# A minibinder for a PWI domain-containing protein

The target is a PWI domain-containing protein from Rodentolepis nana, possibly a single domain of it, and the binder is a helical protein of 94 residues.

Target sequence: MLTGSIITLTPKARQELEKWCVNKLSAFQTGNVDIPTLISVLCDMEEDQDVLECIESSFGKSQRVSNFSKAFVEKRANLMGATA

Starting binder sequence: IARAYRQILANFQDIHGRFAKLIAPDNQELQRLQAGFKGVLDSMAEVLEAHAQGLIGDRELDRQMRPLVKEARRYIKKIYILIQKARDEAARNN

This is the structural model for those sequences.
């Protein structure tokens, strides 16, 4: 397949993922974090480890950060599968 | 294929614009990284333009874009993490 390694979300799926992120991050103390920028960065990361590292740089290491990272990866995978 | 890469480029260009607002003008390391990131995005735009002009086909577009996308993502991660580090350091000093 000529395009078999390109991983992208449709614009609609990306919008849904972004809204989901806004909702989930409302529970965090987000004071000094530029949330729209964080969400854009996360949506464009390919590797699960990179997602985790970006979230950790924003909020530090914690169980809440680990849980959100896993939930984000799962949510994105579901949205990619639903649009397949 | 070209549509997907144009969407990826548009997303990266949006992040580049967001980063510009978060990087202090006198932070030389981040300004250099931001310029490097812009250079990769400009290269992606050139490859897409060559494809739009018919100079390269879909296979060659994919071959040239894959390493550029990877490099752009590496810049995005590095710049974002350093932006947070600079913000944390500024908060500690105040």
């Amino acid at each position: 397949m000529l395009t078999g390694s390109i991983i992208t979300l449709t614009p609609k799926a990306r919008q849904e993922l972004e809204k989901w992120c806004v909702n989930k991050l409302s529970a965090f103390q987000t004071g000094n974090v530029d949330i729209p920028t964080l969400i854009s960065v996360l949506c464009d990361m390919e590797e699960d480890q990179d997602v985790l590292e970006c979230i950790e740089s924003s909020f530090g290491k914690s169980q809440r950060v680990s849980n959100f990272s896993k939930a984000f990866v799962e949510k994105r995978a579901n949205l990619m599968g639903a649009t397949a | 294929i070209a549509r997907a890469y144009r969407q990826i480029l548009a997303n990266f260009q949006d992040i580049h614009g967001r980063f510009a607002k978060l990087i202090a003008p006198d932070n030389q390391e981040l300004q250099r990284l931001q310029a490097g990131f812009k250079g990769v995005l400009d290269s992606m735009a050139e490859v897409l333009e060559a494809h739009a002009q018919g100079l390269i086909g879909d296979r060659e577009l994919d071959r040239q874009m894959r390493p550029l996308v990877k490099e752009a993502r590496r810049y995005i991660k590095k710049i974002y993490i350093l932006i947070q580090k600079a913000r944390d350091e500024a908060a500690r000093n105040n």

The site centers on the target's Thr37, Leu38, Val41, Met45 and Cys54. Acidic Asp44, Glu46, Asp50 and Glu53 lie to one side, and polar Asn32, Ser40, Ser57 and Ser58 also border it. The binder covers this surface with helices 1 and 3, reaching as far as target Ile6 and Thr8. All structures and binding effects here are computed predictions, not measurements.

## Round 1

The binder receives Tyr5Glu, Asn11Glu and Arg18Thr in helix 1, and Tyr80Ile in helix 3. Tyr5 touches target Ile6, Asn11 touches target Arg14, and Arg18 lies against target Pro36 and Thr37 while hydrogen bonding to Ser40. Tyr80 covers target Thr37, Leu38, Val41 and Cys54 and hydrogen bonds to Ser58.

The set is computed to be strongly unfavorable, with no reliable binding arrangement. Shortening Arg18 and Tyr80 plausibly removes important contacts, though no single substitution can be blamed.

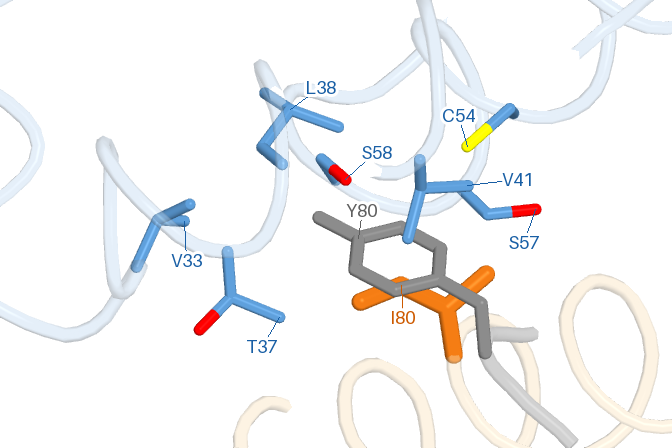
Tyr80Ile near target Thr37, Leu38, Val41, Cys54 and Ser58, with the old side chain gray, the new one orange and target residues blue. Only one of the repeated predictions is pictured each time, with dashes for its possible hydrogen bonds; the description keeps to bonds found in a majority of the models.

## Round 2

Asp62Gly and Gln64Leu both fall in helix 3. Asp62 grazes target Ile6, and Gln64 makes no lasting contact.

This pair is computed to be favorable and is carried forward as the best design so far. Neither new residue holds the target, and binder Arg66 stops resting on target Ser5, so the contacts do not explain the gain.

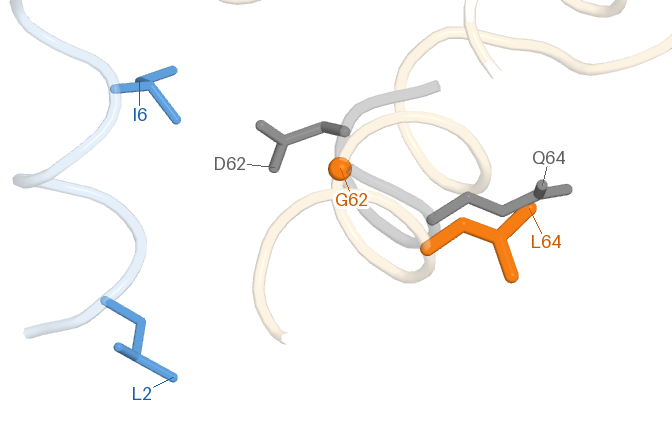
Asp62Gly and Gln64Leu, shown with target Leu2 and Ile6.

## Round 3

Next come Asn11Asp, Ile15Tyr, Arg73Trp and Arg87Asn. Asn11 brushes target Arg14 and Asp44, while Ile15 sits on target Ser40, Val41 and Asp44. Arg73 touches target Met45, forms a salt bridge with Glu46 and hydrogen bonds to the Asp44 backbone. Arg87 hydrogen bonds to target Asn32.

Together they are computed to be highly unfavorable, and the binder finds no dependable placement. The large rings at 15 and 73 may crowd the interface.

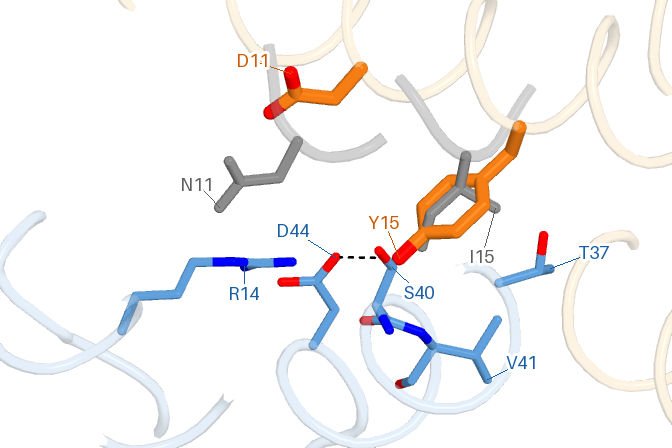
Ile15Tyr and Asn11Asp beside target Arg14, Ser40, Val41 and Asp44.

## Round 4

Ile15Val shortens the residue on target Ser40, Val41 and Asp44. Gln84Phe replaces a helix 3 amide that hydrogen bonds to the target's Asn32 backbone and lies against Ser57 and Ser58.

The result is computed to be unfavorable. Val15 keeps only target Ser40, and Phe84 moves to target Val33. Valine probably lacks the reach, and phenylalanine cannot supply the hydrogen bond; either could be costly.

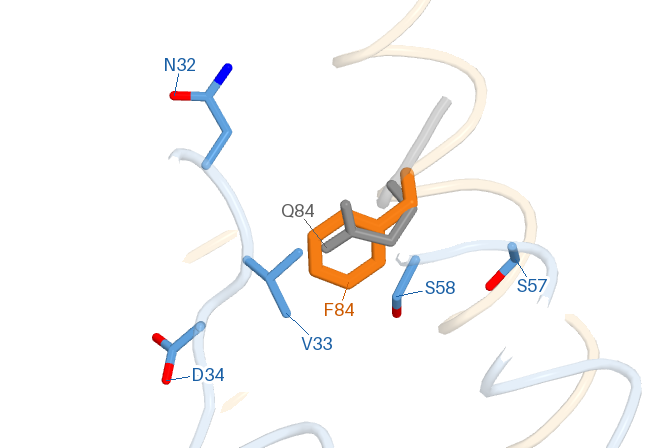
Gln84Phe among target Asn32, Val33, Ser57 and Ser58.

## Round 5

This round combines Asn11Arg, Val69Ser, Tyr80Phe and Asp88Arg. Asn11 lightly touches target Arg14 and Asp44, and Val69 has no steady partner. Tyr80 covers the central patch and bonds to target Ser58, while Asp88 hydrogen bonds to target Asn32.

The combination is computed to be unfavorable. Phe80 keeps the packing but lacks the hydroxyl for target Ser58. Arg11 pairs with target Asp44 yet approaches positive Arg14, and Arg88 bonds to the target's Ser57 backbone. Binder Arg18 and Gln84 also lose their hydrogen bonds, so the losses may outweigh the new contacts.

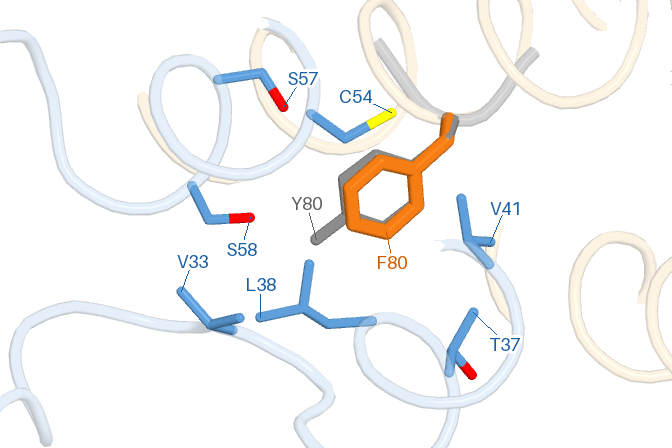
Tyr80Phe with target Thr37, Leu38, Val41, Cys54 and Ser58.

## Round 6

Ala4Tyr and Asn11Thr alter helix 1, where Ala4 skims target Ile6 and Thr8, and Asn11 skims target Arg14 and Asp44.

These substitutions are computed to be unfavorable. Tyr4 settles against target Ile7 and Thr8, while Thr11 remains marginal. The contacts offer no clear cause.

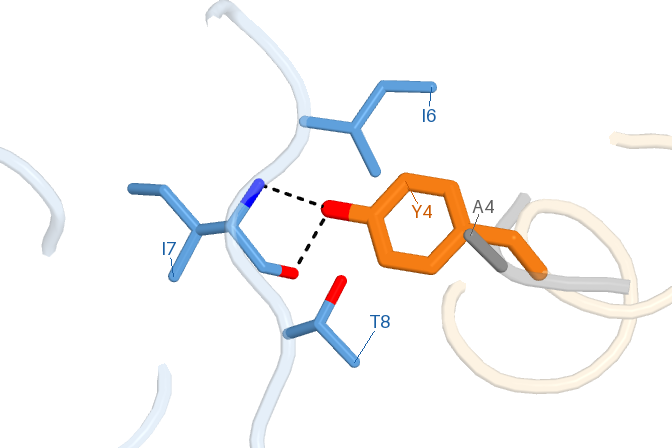
Ala4Tyr next to target Ile6, Ile7 and Thr8.

## Round 7

Lys77Glu reverses a helix 3 charge that forms salt bridges with target Asp50 and Glu53. Asp88Gly removes a side chain that hydrogen bonds to target Asn32.

The change is computed to be unfavorable. Glu77 now sits near both target acids, and Gly88 makes no lasting contact. Trading attraction for repulsion is the likely cost, although position 88 may contribute.

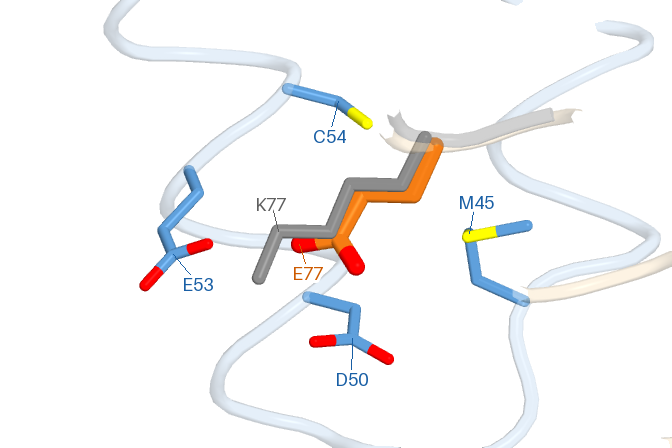
Lys77Glu facing target Asp50 and Glu53.

## Round 8

Ile81His and Gln84Tyr change neighbors on helix 3. Both original residues touch target Ser57, and Gln84 also contacts target Ser58 and the Asn32 backbone.

The effect is computed to be strongly unfavorable. His81 hydrogen bonds to target Ser57, while Tyr84 shifts to target Val33 and bonds to the Asp34 backbone. As in round 4, a ring at 84 abandons glutamine's partners, which suggests a poor fit despite the new bonds.

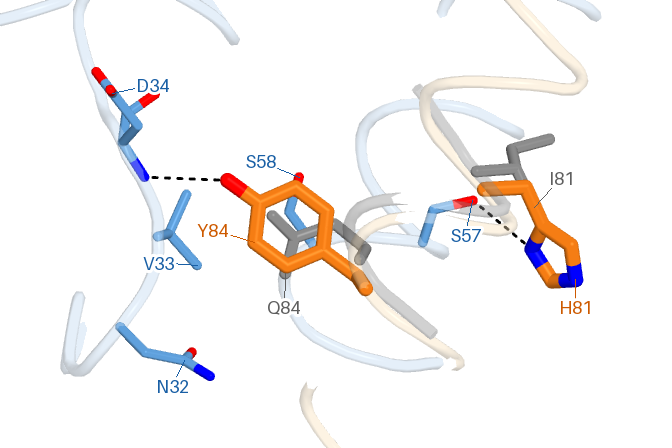
Gln84Tyr and Ile81His with target Asn32, Val33, Asp34 and Ser57.

## Round 9

The substitutions are Tyr5Asp, Gln7Asn, Arg66Ala and Ala91Pro. Tyr5 rests on target Ile6. The others make glancing contacts: Gln7 with target Thr8, Arg66 with target Leu2 and Thr3, and Ala91 with target Asn32.

The set is computed to be neutral and is not kept. Asp5 and Ala66 graze target Ile6, Asn7 grazes target Pro11, and Pro91 has no steady partner. These peripheral positions appear to contribute little here.

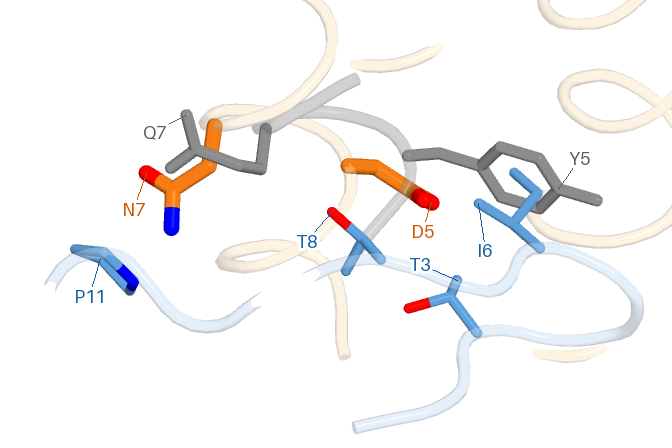
Tyr5Asp and Gln7Asn near target Ile6, Thr8 and Pro11.

## Round 10

Ala4Val and Asp14Glu accompany Tyr80Arg and Arg87His. Ala4 brushes target Ile6 and Thr8, and Asp14 brushes target Ser40. Tyr80 occupies the central patch, and Arg87 hydrogen bonds to target Asn32.

This variant is computed to be highly unfavorable, and no trustworthy complex emerges. Placing a charge against target Leu38, Val41 and Cys54 is a plausible cause, though it is not tested alone.

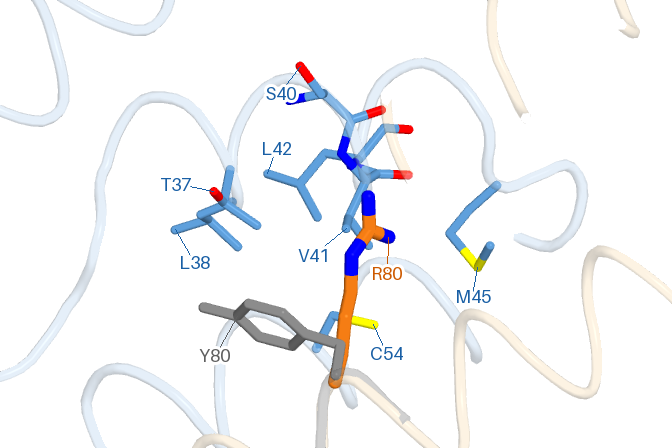
Tyr80Arg laid onto the earlier design's pose, with target Thr37, Leu38, Val41 and Cys54.

## Round 11

Arg73Tyr replaces the salt bridge partner of target Glu46, which also touches Asp44 and Met45. Gln84Leu replaces the amide bonded to the target's Asn32 backbone.

The pair is computed to be strongly unfavorable. Tyr73 spreads over target Asp44, Met45 and Glu46 and hydrogen bonds to Asp50. Leu84 keeps target Ser57 and Ser58 but cannot bond to Asn32, and binder Ile81 leaves target Ser57. Extra packing at 73 apparently fails to compensate, or the ring itself fits poorly.

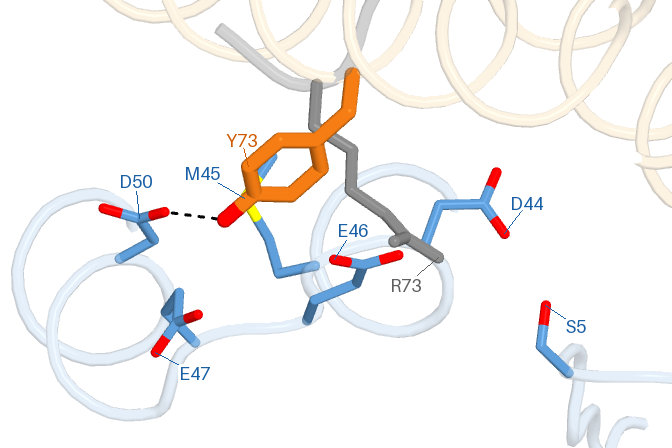
Arg73Tyr beside target Asp44, Met45, Glu46 and Asp50.

## Round 12

Phe12Met and Arg18Phe are joined by Arg73Glu and Lys77Glu. Phe12 lies on target Asp44, and Arg18 touches target Thr37 and bonds to Ser40. Arg73 pairs with target Glu46, and Lys77 with target Asp50 and Glu53.

The outcome is computed to be highly unfavorable, with no credible docking. Two charge reversals facing an acidic surface probably cause repulsion, and Phe18 cannot preserve arginine's hydrogen bond.

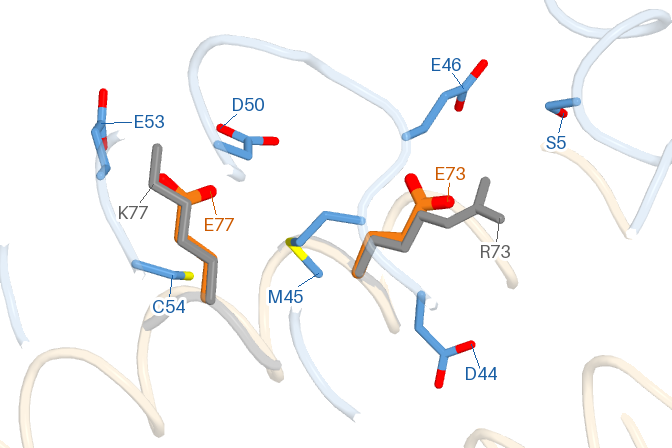
Arg73Glu and Lys77Glu laid onto the earlier design's pose, with target Glu46, Asp50 and Glu53.

## Round 13

The binder takes Tyr5His, Ile8Val, Arg73Asp and Ile81Met. Tyr5, Ile8 and Ile81 touch target Ile6, Thr8 and Ser57 respectively, while Arg73 contacts target Asp44, Met45 and Glu46.

Overall the change is computed to be neutral, and it is set aside. His5 and Val8 touch target Ile6, and Met81 keeps target Ser57. Asp73 rests on target Met45 and hydrogen bonds to the Glu46 backbone despite their like charges. The salt bridge at 73 therefore seems dispensable.

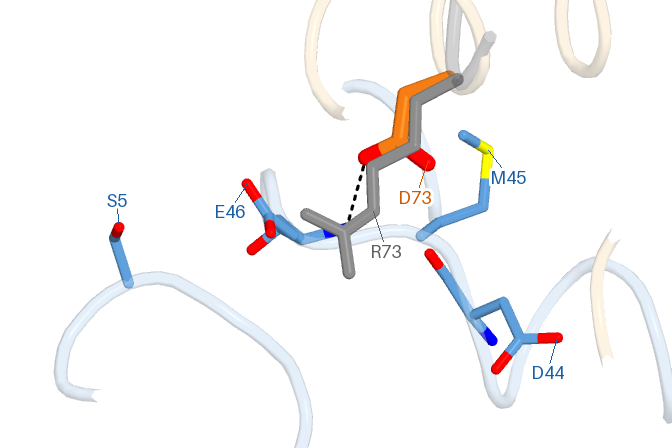
Arg73Asp with target Asp44, Met45 and Glu46.

## Round 14

Arg18Tyr and Gln84Pro replace residues that hydrogen bond to target Ser40 and the Asn32 backbone, respectively.

They are computed to be strongly unfavorable. Tyr18 lies across target Pro36, Thr37 and Ser40 without the bond. Pro84 only grazes target Ser57, which binder Ile81 also leaves. Besides the lost bonds, proline may distort helix 3.

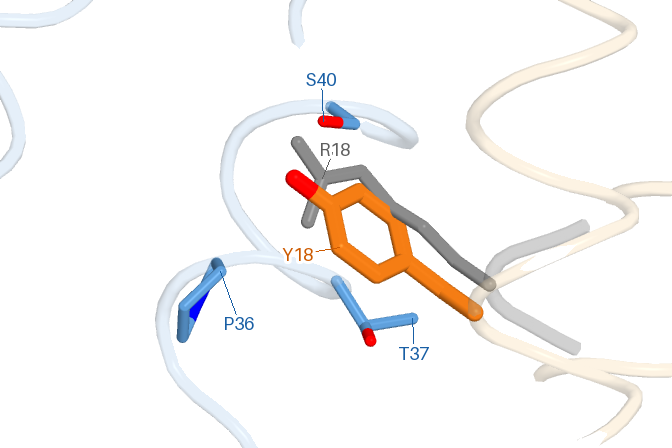
Arg18Tyr against target Pro36, Thr37 and Ser40.

## Round 15

This round brings Leu22Ala, Arg73Lys, Gln84Arg and Asp88Tyr. Leu22, in helix 1, covers target Asp34 and Thr37. Arg73 pairs with target Glu46, while Gln84 and Asp88 both hydrogen bond to target Asn32.

The group is computed to be unfavorable. Lys73 keeps the salt bridge, and Arg84 bonds to the target's Asn32 and Ser57 backbones. However, Ala22 and Tyr88 make no steady contact, and binder Arg18 loses its bond to target Ser40. A loosened helix 1 is one possible explanation.

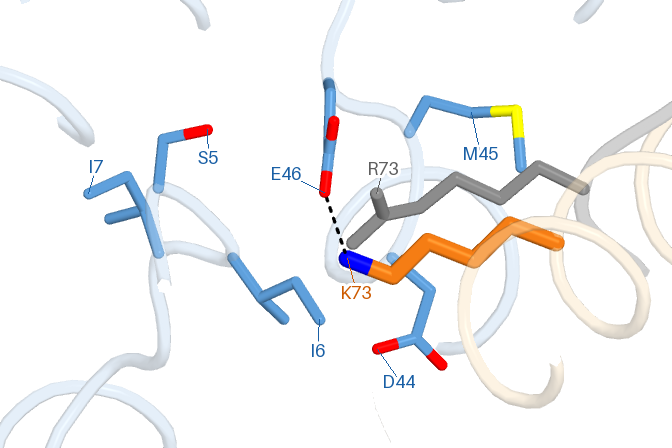
Arg73Lys near target Asp44, Met45 and Glu46.

## Round 16

Ile8Leu in helix 1 comes with Leu61Tyr, Arg73Leu and Arg87Ile in helix 3. Ile8 touches target Thr8, and Leu61 has no lasting contact. Arg73 engages target Asp44, Met45 and Glu46, and Arg87 hydrogen bonds to target Asn32.

The set is computed to be favorable and becomes the best design so far. Leu73 lies against target Met45 and Glu46, Ile87 against target Asn32, and Tyr61 has no steady partner. Leu8 and binder Asn11 take over contact with target Asp44 from Phe12 and Ile15, with Asn11 adding a hydrogen bond. Leucine may suit the nonpolar Met45, but the credit belongs to the whole set.

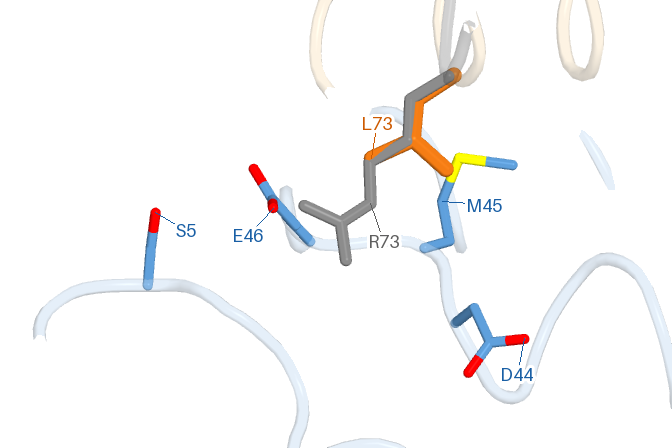
Arg73Leu beside target Asp44, Met45 and Glu46.

## Round 17

Ile1Leu changes the binder's first residue, which now has no steady contact. Asp88Tyr changes one that brushes target Asn32 and Ser57.

The pair is computed to be neutral and is not retained. Leu1 stays free, while Tyr88 touches target Asn32 and Ser58 and bonds to the Ser58 backbone. Added contacts at this edge seem to bring little.

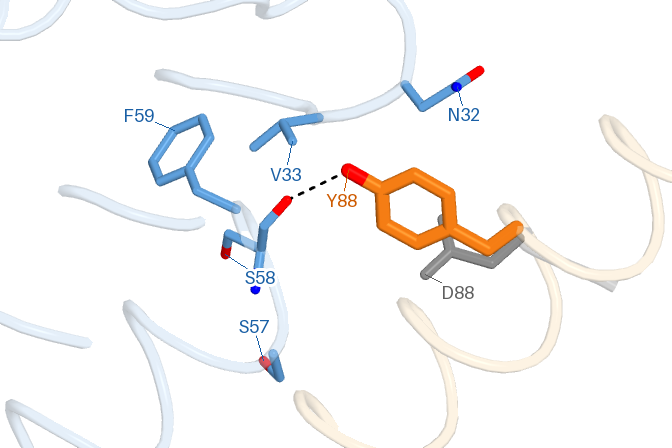
Asp88Tyr with target Asn32, Ser57 and Ser58.

## Round 18

Arg66Ile and Ile81Pro both alter helix 3. Arg66 now forms a salt bridge with target Glu46, and Ile81 skims target Glu53 and Ser57.

This is computed to be unfavorable. Ile66 only grazes target Leu2, Pro81 rests on target Ser57, and binder Leu8 and Asn11 lose target Asp44. Arg66 may matter more than in round 9, now that it supplies the salt bridge, or proline may strain the helix.

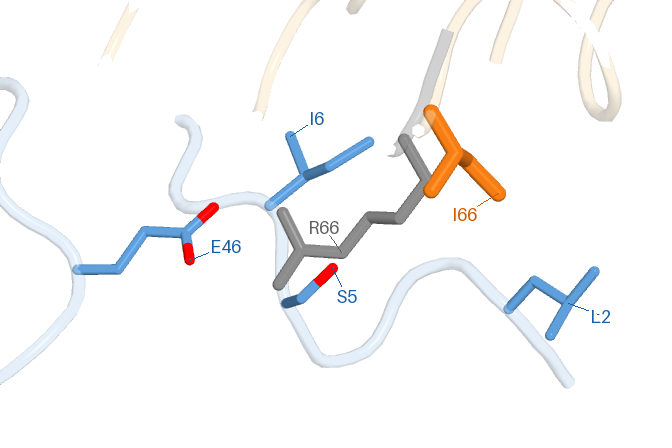
Arg66Ile with target Leu2, Ile6 and Glu46.

## Round 19

Ala4Glu and Phe12Tyr modify helix 1, where the original residues lightly touch target Thr8 and Asp44, respectively.

The effect is computed to be neutral, so neither is kept. Glu4 makes no steady contact, and Tyr12 meets target Asp44 as binder Leu8 leaves it, apparently an even exchange.

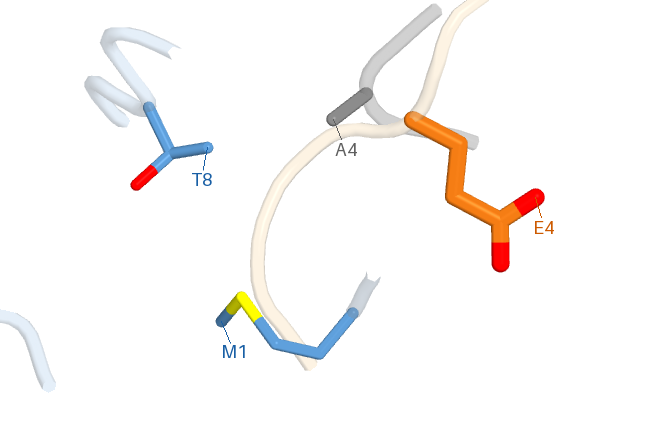
Ala4Glu near target Met1 and Thr8.

## The resulting design

The best design overall comes from round 16 and carries Ile8Leu, Leu61Tyr, Asp62Gly, Gln64Leu, Arg73Leu and Arg87Ile. It is computed to be favorable relative to the start, with a confidently predicted interface.

Final binder sequence: IARAYRQLLANFQDIHGRFAKLIAPDNQELQRLQAGFKGVLDSMAEVLEAHAQGLIGDREYGRLMRPLVKEALRYIKKIYILIQKAIDEAARNN

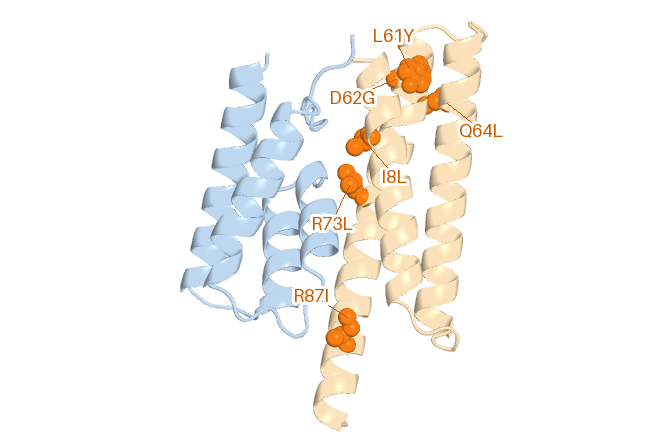
The final complex, with the target pale blue, the binder pale orange and side chains that differ from the start as orange spheres.

## What this target wants from a binder

The predictions favor a nonpolar center on target Thr37, Leu38, Val41 and Cys54, covered by binder Tyr80, whose hydroxyl also reaches target Ser58. Binder Ile15, Phe19, Leu22 and Ile76 complete the packing, though Phe19 and Ile76 are never varied.

Around that center, they favor binder Arg18 bonding to target Ser40, Gln84 to the target's Asn32 backbone, and Asn11 to target Asp44. The acidic side suits positive partners: binder Lys77 for target Asp50 and Glu53, and Arg66 for target Glu46. Binder position 73 needs no charge and accepts leucine against target Met45, while Leu8 and Ile87 add packing at the edges.

The predictions argue against an acid at binder position 77, replacing Tyr80 or Arg18, shrinking Ile15 or Leu22, rings at 73 or 84, and proline at 81 or 84. Because substitutions always come in groups, each of these preferences remains an inference.